Designing a nanobody against a Legionella STAS-like domain

A phenylalanine on one of the target's helices sits amid a largely nonpolar patch, with alanine, valine and leucine nearby and a lysine beside it. This mostly helical site belongs to a STAS-like domain-containing protein from Legionella, and the sequence may be just one domain of it.

Target: MTSFKINLKDMIASEPSRASAVNIRKEILNLLKVYDTVQLDLKNVNFTPSVADEIIGVLATELGAVIFKQKIHLINVSESQKALMSHVVARRLINSEKSFHKL

Starting nanobody: DVQLVESGGGLVQPGGSLRLSCAYSGSNFVLYTVDWYRQAPGKERELVAGIEIDFFGDADSTNYADSVKGRFTISRDSAKNTVYLQMNSLKPEDTAVYYCNARAFSGTRLYDYWGQGTQVTVSS

Predicted complex (target, then binder):
């Protein structure tokens, strides 16, 4: 198992915008072409909901819930950051597909 | 796919207690919710209690129907892949078949799964 650690503070820099968030997400996806997992270090990172959605929410829809949980590991995450990340992932996954009932 | 097996139902006197178990198993899924529903004869199936599982796993949130608040407690033991419904101070009105429902992601799709049900009868 190979892993790559991203210090997200270094990638967000001084302008956390949706556009920069898209670039960060694309870099994560590129790293997953080489590494089995990516660790995202969230220490001292302040997210807006839109930036969190573009990085984490959209990433979850691109990978799917199972693969996302296997391959993306959040570390040094505050309680408020976890709550935000859980919210954007759930919203995206619920809204991206209709529920299917097995009876 | 997810399989659900309920257990713990039975006959109990008013004021008594029962603990229902919902064992879930399967592969390639991420649970989103596990809920208990009940259905009395001639009535619609109704939500009793539910757990929403935090995607990153730190804190579940729970909810209850007004009719069971303070008497029923839902909990999860993730190591045993089981959700429990502790039912205290049971009343004849709690008599029903209790069903476990799980909603789980597979890929980007959210799927509903149901157990077979377990009978709870509260009778003096």
């Amino acid at each position: 198992m190979t892993s790559f650690k991203i210090n997200l503070k270094d990638m967000i820099a001084s302008e956390p915008s949706r556009a920069s968030a898209v670039n960060i997400r694309k870099e994560i996806l590129n790293l997953l072409k080489v590494y089995d997992t990516v660790q995202l270090d969230l220490k001292n990172v302040n997210f807006t909901p839109s930036v969190a959605d573009e990085i984490i929410g959209v990433l979850a829809t691109e990978l799917g819930a199972v693969i996302f949980k296997q391959k993306i590991h959040l570390i040094n995450v505050s309680e408020s950051q976890k709550a935000l990340m859980s919210h954007v992932v759930a919203r995206r996954l619920i809204n991206s597909e209709k529920s299917f009932h097995k009876l | 796919d997810v399989q659900l097996v309920e257990s713990g139902g039975g006959l109990v006197q008013p004021g008594g207690s029962l603990r229902l178990s919902c064992a879930y198993s399967g592969s390639n899924f991420v649970l989103y919710t596990v809920d208990w529903y009940r259905q009395a004869p001639g009535k619609e199936r109704e939500l009793v209690a539910g757990i929403e599982i935090d995607f990153f796993g730190d804190a579940d949130s729970t909810n209850y129907a007004d009719s069971v608040k303070g008497r029923f407690t839902i909990s999860r033991d993730s190591a045993k892949n089981t959700v429990y419904l502790q039912m205290n101070s049971l009343k004849p009105e709690d008599t029903a078949v209790y069903y476990c429902n799980a909603r789980a992601f597979s890929g980007t799709r959210l799927y509903d799964y149901w157990g077979q049900g377990t009978q709870v009868t509260v009778s003096s």

Every structure and binding outcome here comes from computation, and none is measured. Numbering is sequential along each chain, with no antibody scheme applied. Each round makes one or more replacements in the parent sequence, meaning the best binder so far, and is compared with it.

Round 1. The replacement is Y to W at position 111, in CDR3, where the tyrosine rests on target F100. Predicted affinity is retained from the parent sequence, which stays in place. The tryptophan reaches target H101 as well as F100, while binder T108 loses target T61. A larger ring here seems to bring no net benefit.

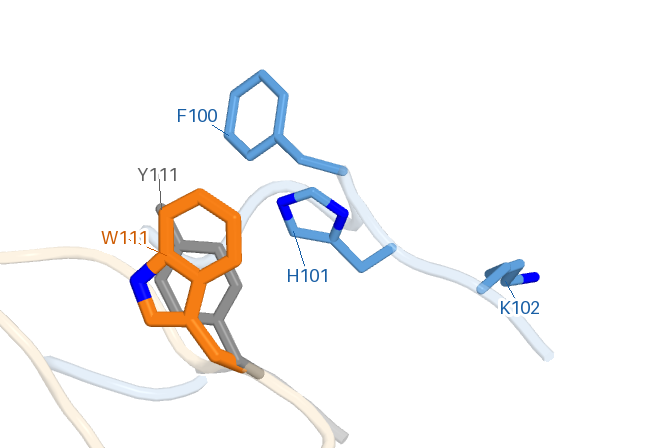
Y to W at position 111 beside target F100, H101 and K102, with the old side chain gray, the new one orange and target residues blue. In every panel, a dashed line is a polar contact in that particular model; only those that persist from model to model count as bonds in the text.

Round 2. The changes are F to I at position 29, F to D at 55 and G to S at 107. Binder F29 grazes target V66. F55, in CDR2, lies against target F68, K69, S86 and V89, and G107 makes a backbone hydrogen bond with target A65. The modelled hold is far looser, and no reliable pose emerges. A charge in F55's largely nonpolar niche is a plausible cause, though it is not tested alone.

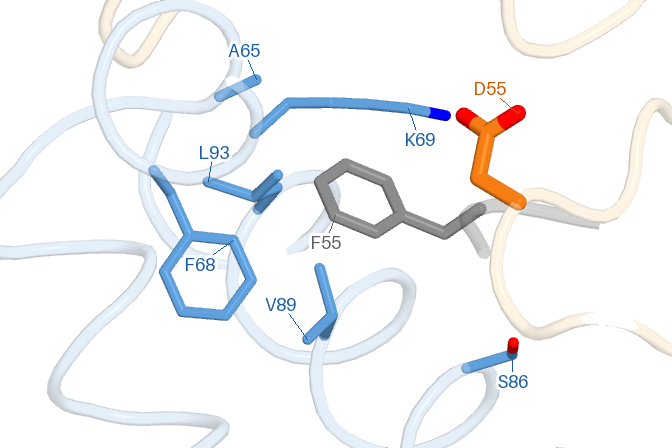
F to D at position 55, laid onto the earlier pose, near target F68, K69, S86 and V89.

Round 3. Next is Y to L at position 32, in CDR1, where the ring meets target I94. This variant is predicted to show weaker binding than the parent sequence. Its placement is uncertain, but the shorter leucine may fail to cover I94 as the ring does.

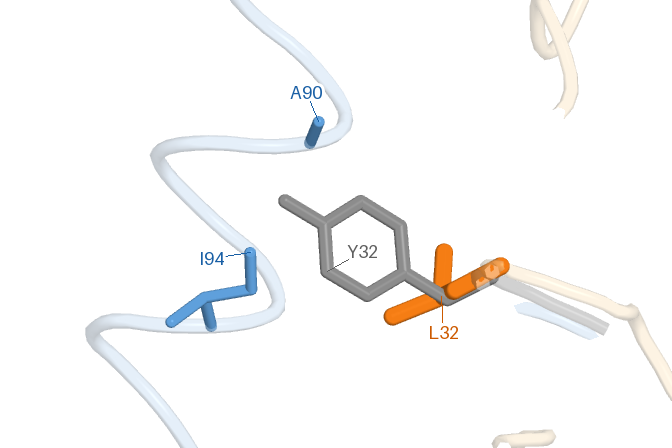
Y to L at position 32, near target A90 and I94.

Round 4. Two CDR3 residues change, Y to V at position 111 and Y to S at 113. Y111 touches target F100, while Y113 has no steady partner. Computed affinity is about unchanged, and the parent sequence stays. Neither new residue keeps a lasting target contact, so, as round 1 also suggests, the F100 contact probably contributes little.

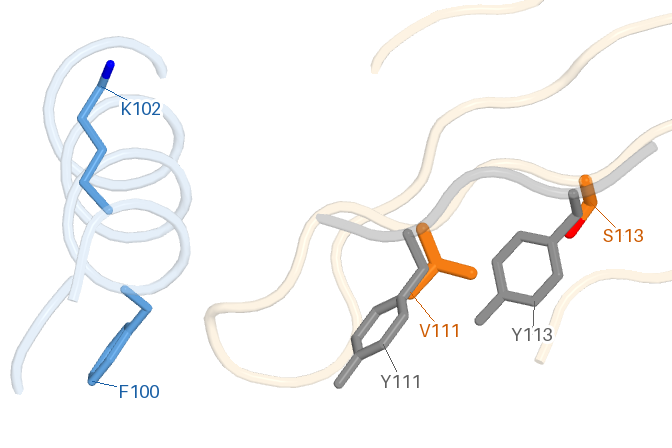
Y to V at position 111 and Y to S at 113, near target F100 and K102.

Round 5. The replacements are F to Y at position 55 and D to L at 112. F55 fills its niche by target F68, and D112 brushes target F100, H101 and K102. The predicted hold loosens, with no dependable pose. The added hydroxyl may suit the niche poorly, but losing the aspartate could also matter.

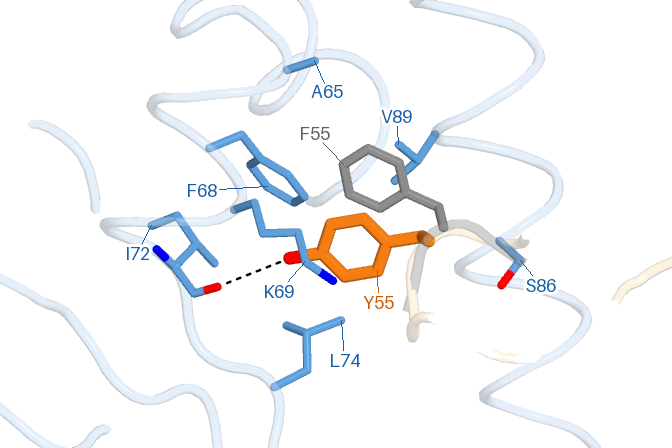
F to Y at position 55, among target A65, F68, K69, S86 and V89.

Round 6. This round combines Y to I at position 32, which contacts target I94, with G to L at 107, whose backbone bonds to target A65. Weaker binding is expected, and the complex cannot be placed with confidence. Glycine lets a backbone approach closely, so leucine may crowd the helix, though round 3 suggests that losing Y32 could be enough.

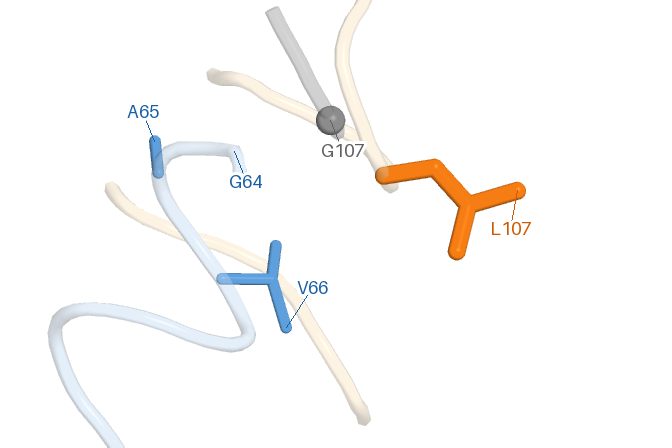
G to L at position 107, near target G64, A65 and V66.

Round 7. Here come F to H at position 55 and G to T at 107, altering the ring by target F68 and the glycine by target A65. Predicted affinity falls far below that of the parent sequence, and the pose is unresolved. Histidine is more polar than phenylalanine and threonine bulkier than glycine, and either could be responsible.

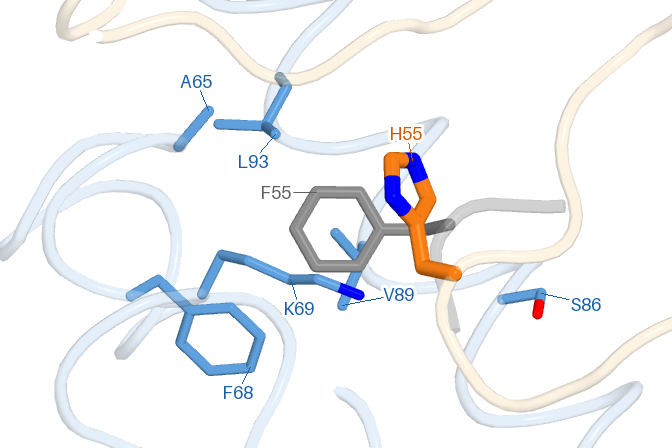
F to H at position 55, near target F68, K69, S86 and V89.

Round 8. The changes are D to L at position 54, T to F at 108 and L to I at 110. D54 hydrogen-bonds to target S86, T108 touches target T61, and L110 skims target I94, S99 and F100. The modelled hold is tighter, and this variant becomes the parent sequence. L54 rests on S86, F108 spreads over target T61, L63 and G64, and I110 settles against I94 and E97. Binder Y32 and F105 both gain target A90. Broader nonpolar contact may explain the gain, but no single replacement can claim it.

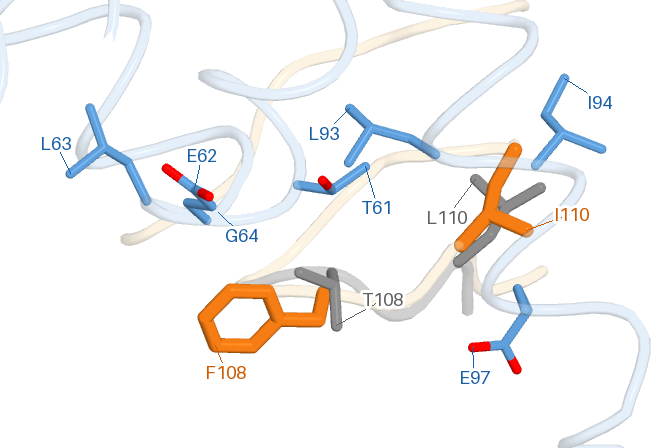
T to F at position 108 and L to I at 110, near target T61, L63, G64, I94 and E97.

Round 9. The replacement is F to H at position 105, a CDR3 ring lying on target A65, A90, L93 and I94. The variant is expected to show far weaker binding, and it yields no trustworthy pose. Those partners are all nonpolar, so they probably offer histidine's nitrogens nothing in return for the water they give up.

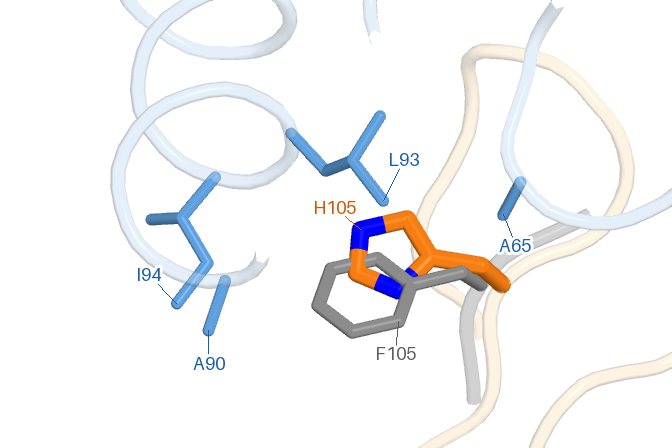
F to H at position 105, near target A65, A90, L93 and I94.

Round 10. Now comes D to G at position 58, a CDR2 residue with no steady target contact. Predicted affinity improves, and the glycine enters the parent sequence. G58 lightly touches target E79 and K82, and binder L54 gains target A83. Glycine may let the loop settle closer, or it may help by removing a negative charge near E79.

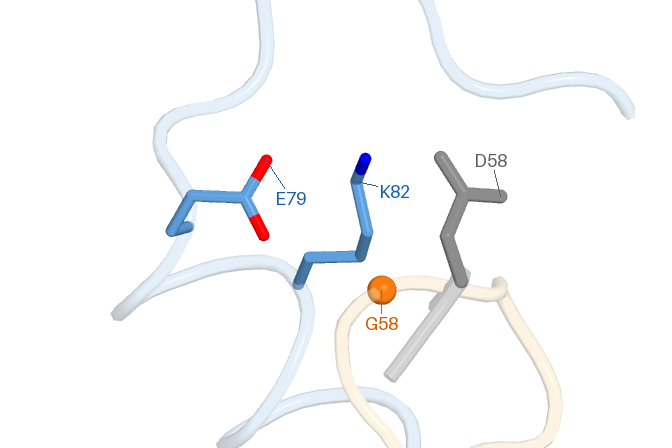
D to G at position 58, near target E79 and K82.

Round 11. The replacements are F to W at position 56, G to F at 57 and R to K at 109. F56 nestles among target I56, F68, L74, K82, M85, S86 and V89. G57 grazes target K82, and R109 forms a salt bridge with target E97. The computed hold is far looser, with no credible pose. Two enlarged neighbours may overfill the space around F56, although the lysine's part is unknown.

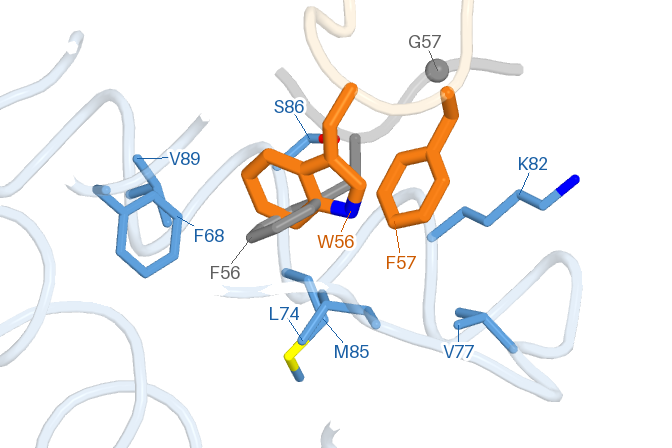
F to W at position 56 and G to F at 57, near target F68, L74, K82, M85 and V89.

Round 12. The change is N to D at position 28, in CDR1, which only brushes target V66. Binding is expected to be on par with the parent sequence, which is kept. D28 brushes V66 too. Binder F56 loses target K82 and R109 loses its salt bridge to target E97, hinting that neither contact is essential.

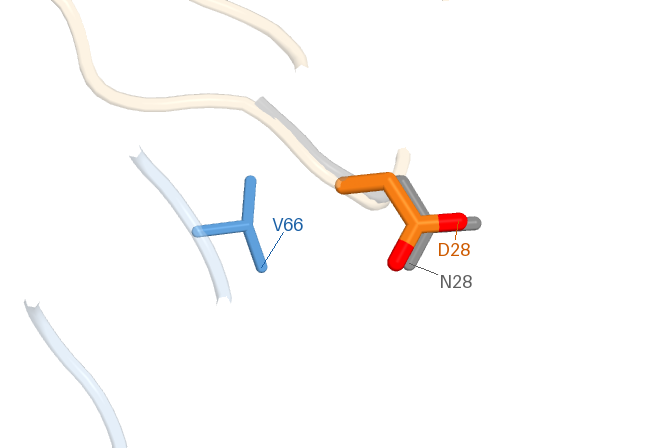
N to D at position 28, near target V66.

Round 13. This round pairs E to K at position 52 with F to N at 108. E52 just reaches target H87. F108 covers target T61, L63 and G64, and its backbone hydrogen-bonds to target S96. Predicted affinity improves, and both replacements are carried forward. K52 has no steady partner, N108 keeps T61 and the S96 bond, and binder L54 loses target A83. The contacts do not explain the gain, though a ring at 108 appears dispensable.

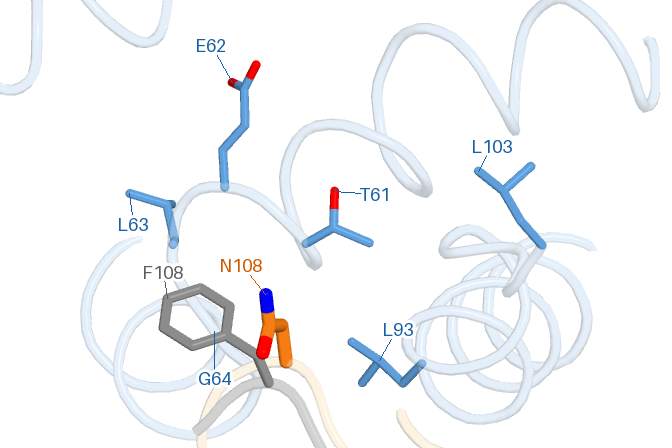
F to N at position 108, near target T61, L63 and G64.

Round 14. The changes are F to I at position 29, F to V at 55 and I to V at 110. F29 skims target V66, and I110 touches target I94. F55 contacts target A65, F68, K69, S86 and V89, with backbone bonds to K69 and S86. The modelled hold is far looser. I29 still skims V66 and V110 shifts to target E97, but V55 keeps only S86, and binder F56 loses V89. The emptied niche is the likeliest cause.

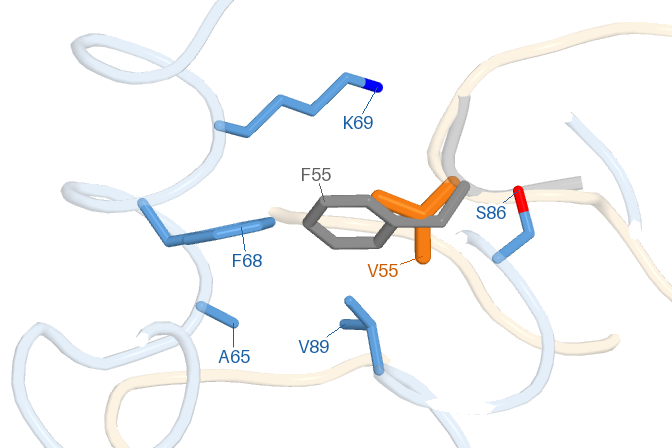
F to V at position 55, near target A65, F68, K69, S86 and V89.

Round 15. The replacement is F to V at position 105, whose ring now spans target A65, A90 and L93. Far weaker binding is predicted. Valine keeps A65 and L93 but misses A90, and binder N108 trades its bond to target S96 for one to the T61 backbone. Taken with round 9, this suggests that the position needs both size and nonpolar character.

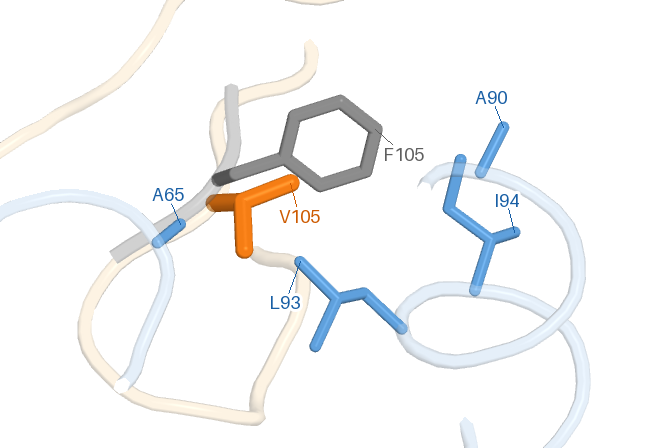
F to V at position 105, near target A65, A90, L93 and I94.

Round 16. The replacements are N to S at position 28, F to L at 29 and L to Y at 54. N28 and F29 graze target V66, and L54 leans on target S86. Computed affinity diminishes. S28 sits more firmly on V66, L29 loses touch with the target, and Y54 still meets S86. These small shifts leave the decline unexplained.

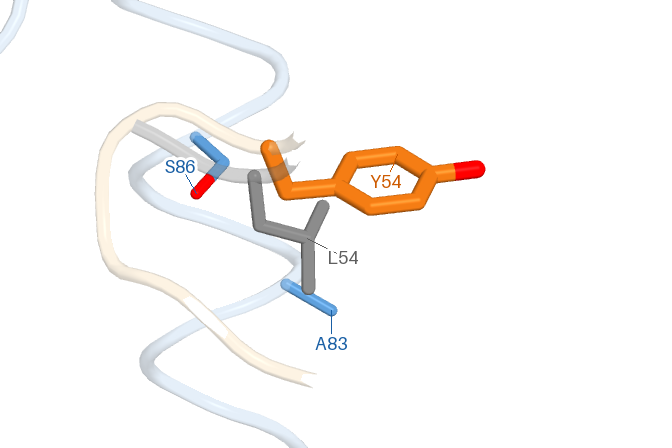
L to Y at position 54, near target A83 and S86.

Round 17. The changes are Y to F at position 32, L to Y at 54 and F to L at 56. Y32 covers target A90 and I94, L54 meets target S86, and F56 occupies its pocket. The predicted hold is looser, despite new contacts to target F100 and K102 elsewhere. F32 and Y54 keep their partners, but L56 loses target I56, F68, S86 and V89 as packing partners, though its backbone still bonds to S86. An underfilled pocket is plausible, but Y54 also features in the weaker prediction of round 16.

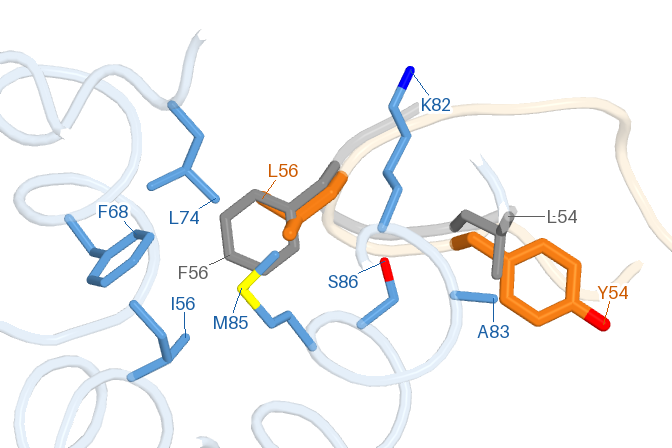
F to L at position 56 and L to Y at 54, near target I56, F68, L74, M85 and S86.

Round 18. The replacement is Y to W at position 32, which lies across target A90 and I94. The variant is predicted to show far weaker binding than the parent sequence. W32 keeps I94 but loses A90. Since leucine also fares poorly here, the shape of the side chain probably matters more than its bulk.

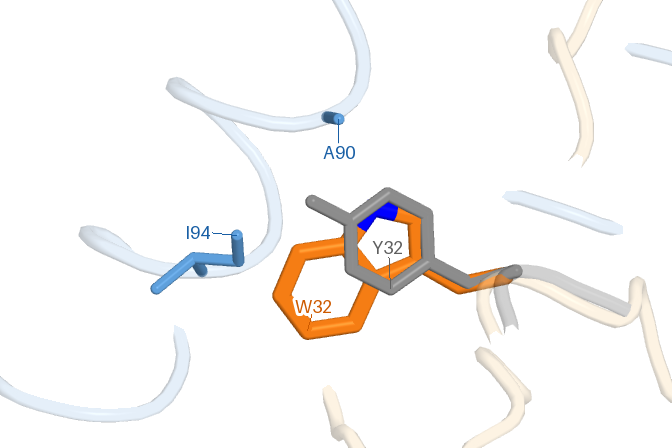
Y to W at position 32, near target A90 and I94.

Round 19. The changes are Y to M at position 32, over target A90 and I94, and F to Y at 55, in the niche by target F68. Predicted affinity drops sharply. Y55 keeps the old packing and hydrogen-bonds to the backbone of target A65 and K69. However, M32 and binder F105 both lose A90, and N108 loses target T61 and S96. The new bonds apparently cannot offset the disturbance, and the two replacements cannot be separated.

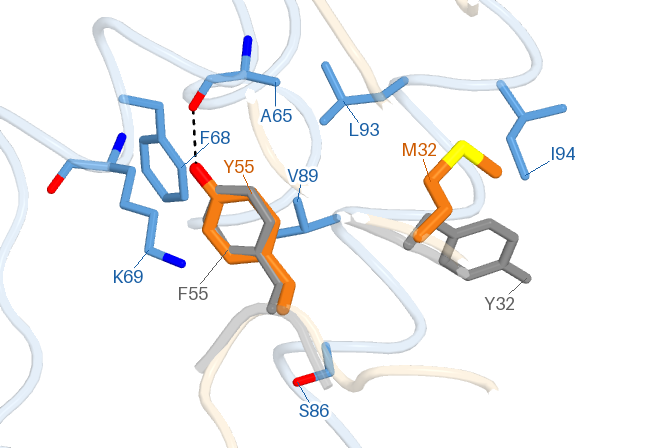
F to Y at position 55 and Y to M at 32, near target A65, F68, K69, V89 and I94.

The best design is the parent sequence from round 13, predicted to bind far better than the start and with a confidently modelled interface. It carries E to K at position 52, D to L at 54, D to G at 58, T to N at 108 and L to I at 110.

Final nanobody: DVQLVESGGGLVQPGGSLRLSCAYSGSNFVLYTVDWYRQAPGKERELVAGIKILFFGGADSTNYADSVKGRFTISRDSAKNTVYLQMNSLKPEDTAVYYCNARAFSGNRIYDYWGQGTQVTVSS

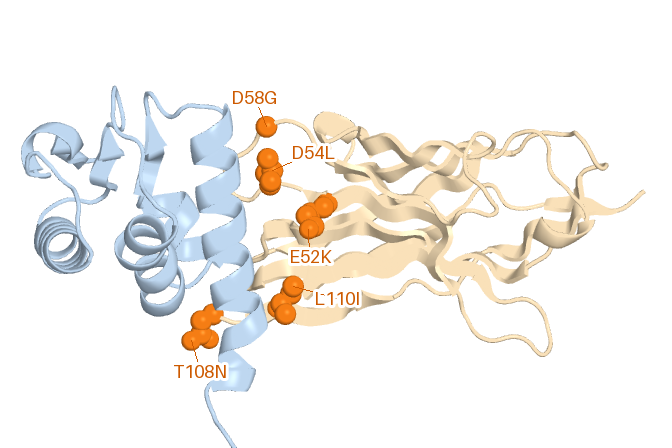
The whole final complex, with the target pale blue, the binder pale orange and side chains that differ from the start as orange spheres.

The predictions favor a binder built around an aromatic core. Binder F55 and F56 fill the space around target F68 and V89, with F56 reaching L74 and M85, while F105 and Y32 cover target A65, A90, L93 and I94 between them. Single replacements support keeping phenylalanine at 105 and tyrosine at 32. The case for phenylalanine at 55 and 56, and for glycine at 107 against target A65, rests on combined changes.

Around that core, the favored design has leucine at 54 against target S86, isoleucine at 110 against I94, glycine at 58, and a modest polar side chain at 108 whose backbone bonds to S96. Positions 28, 111 and 113 appear tolerant. The predictions argue against putting polar groups on the core phenylalanines, shrinking or enlarging the core rings, and adding a side chain at 107.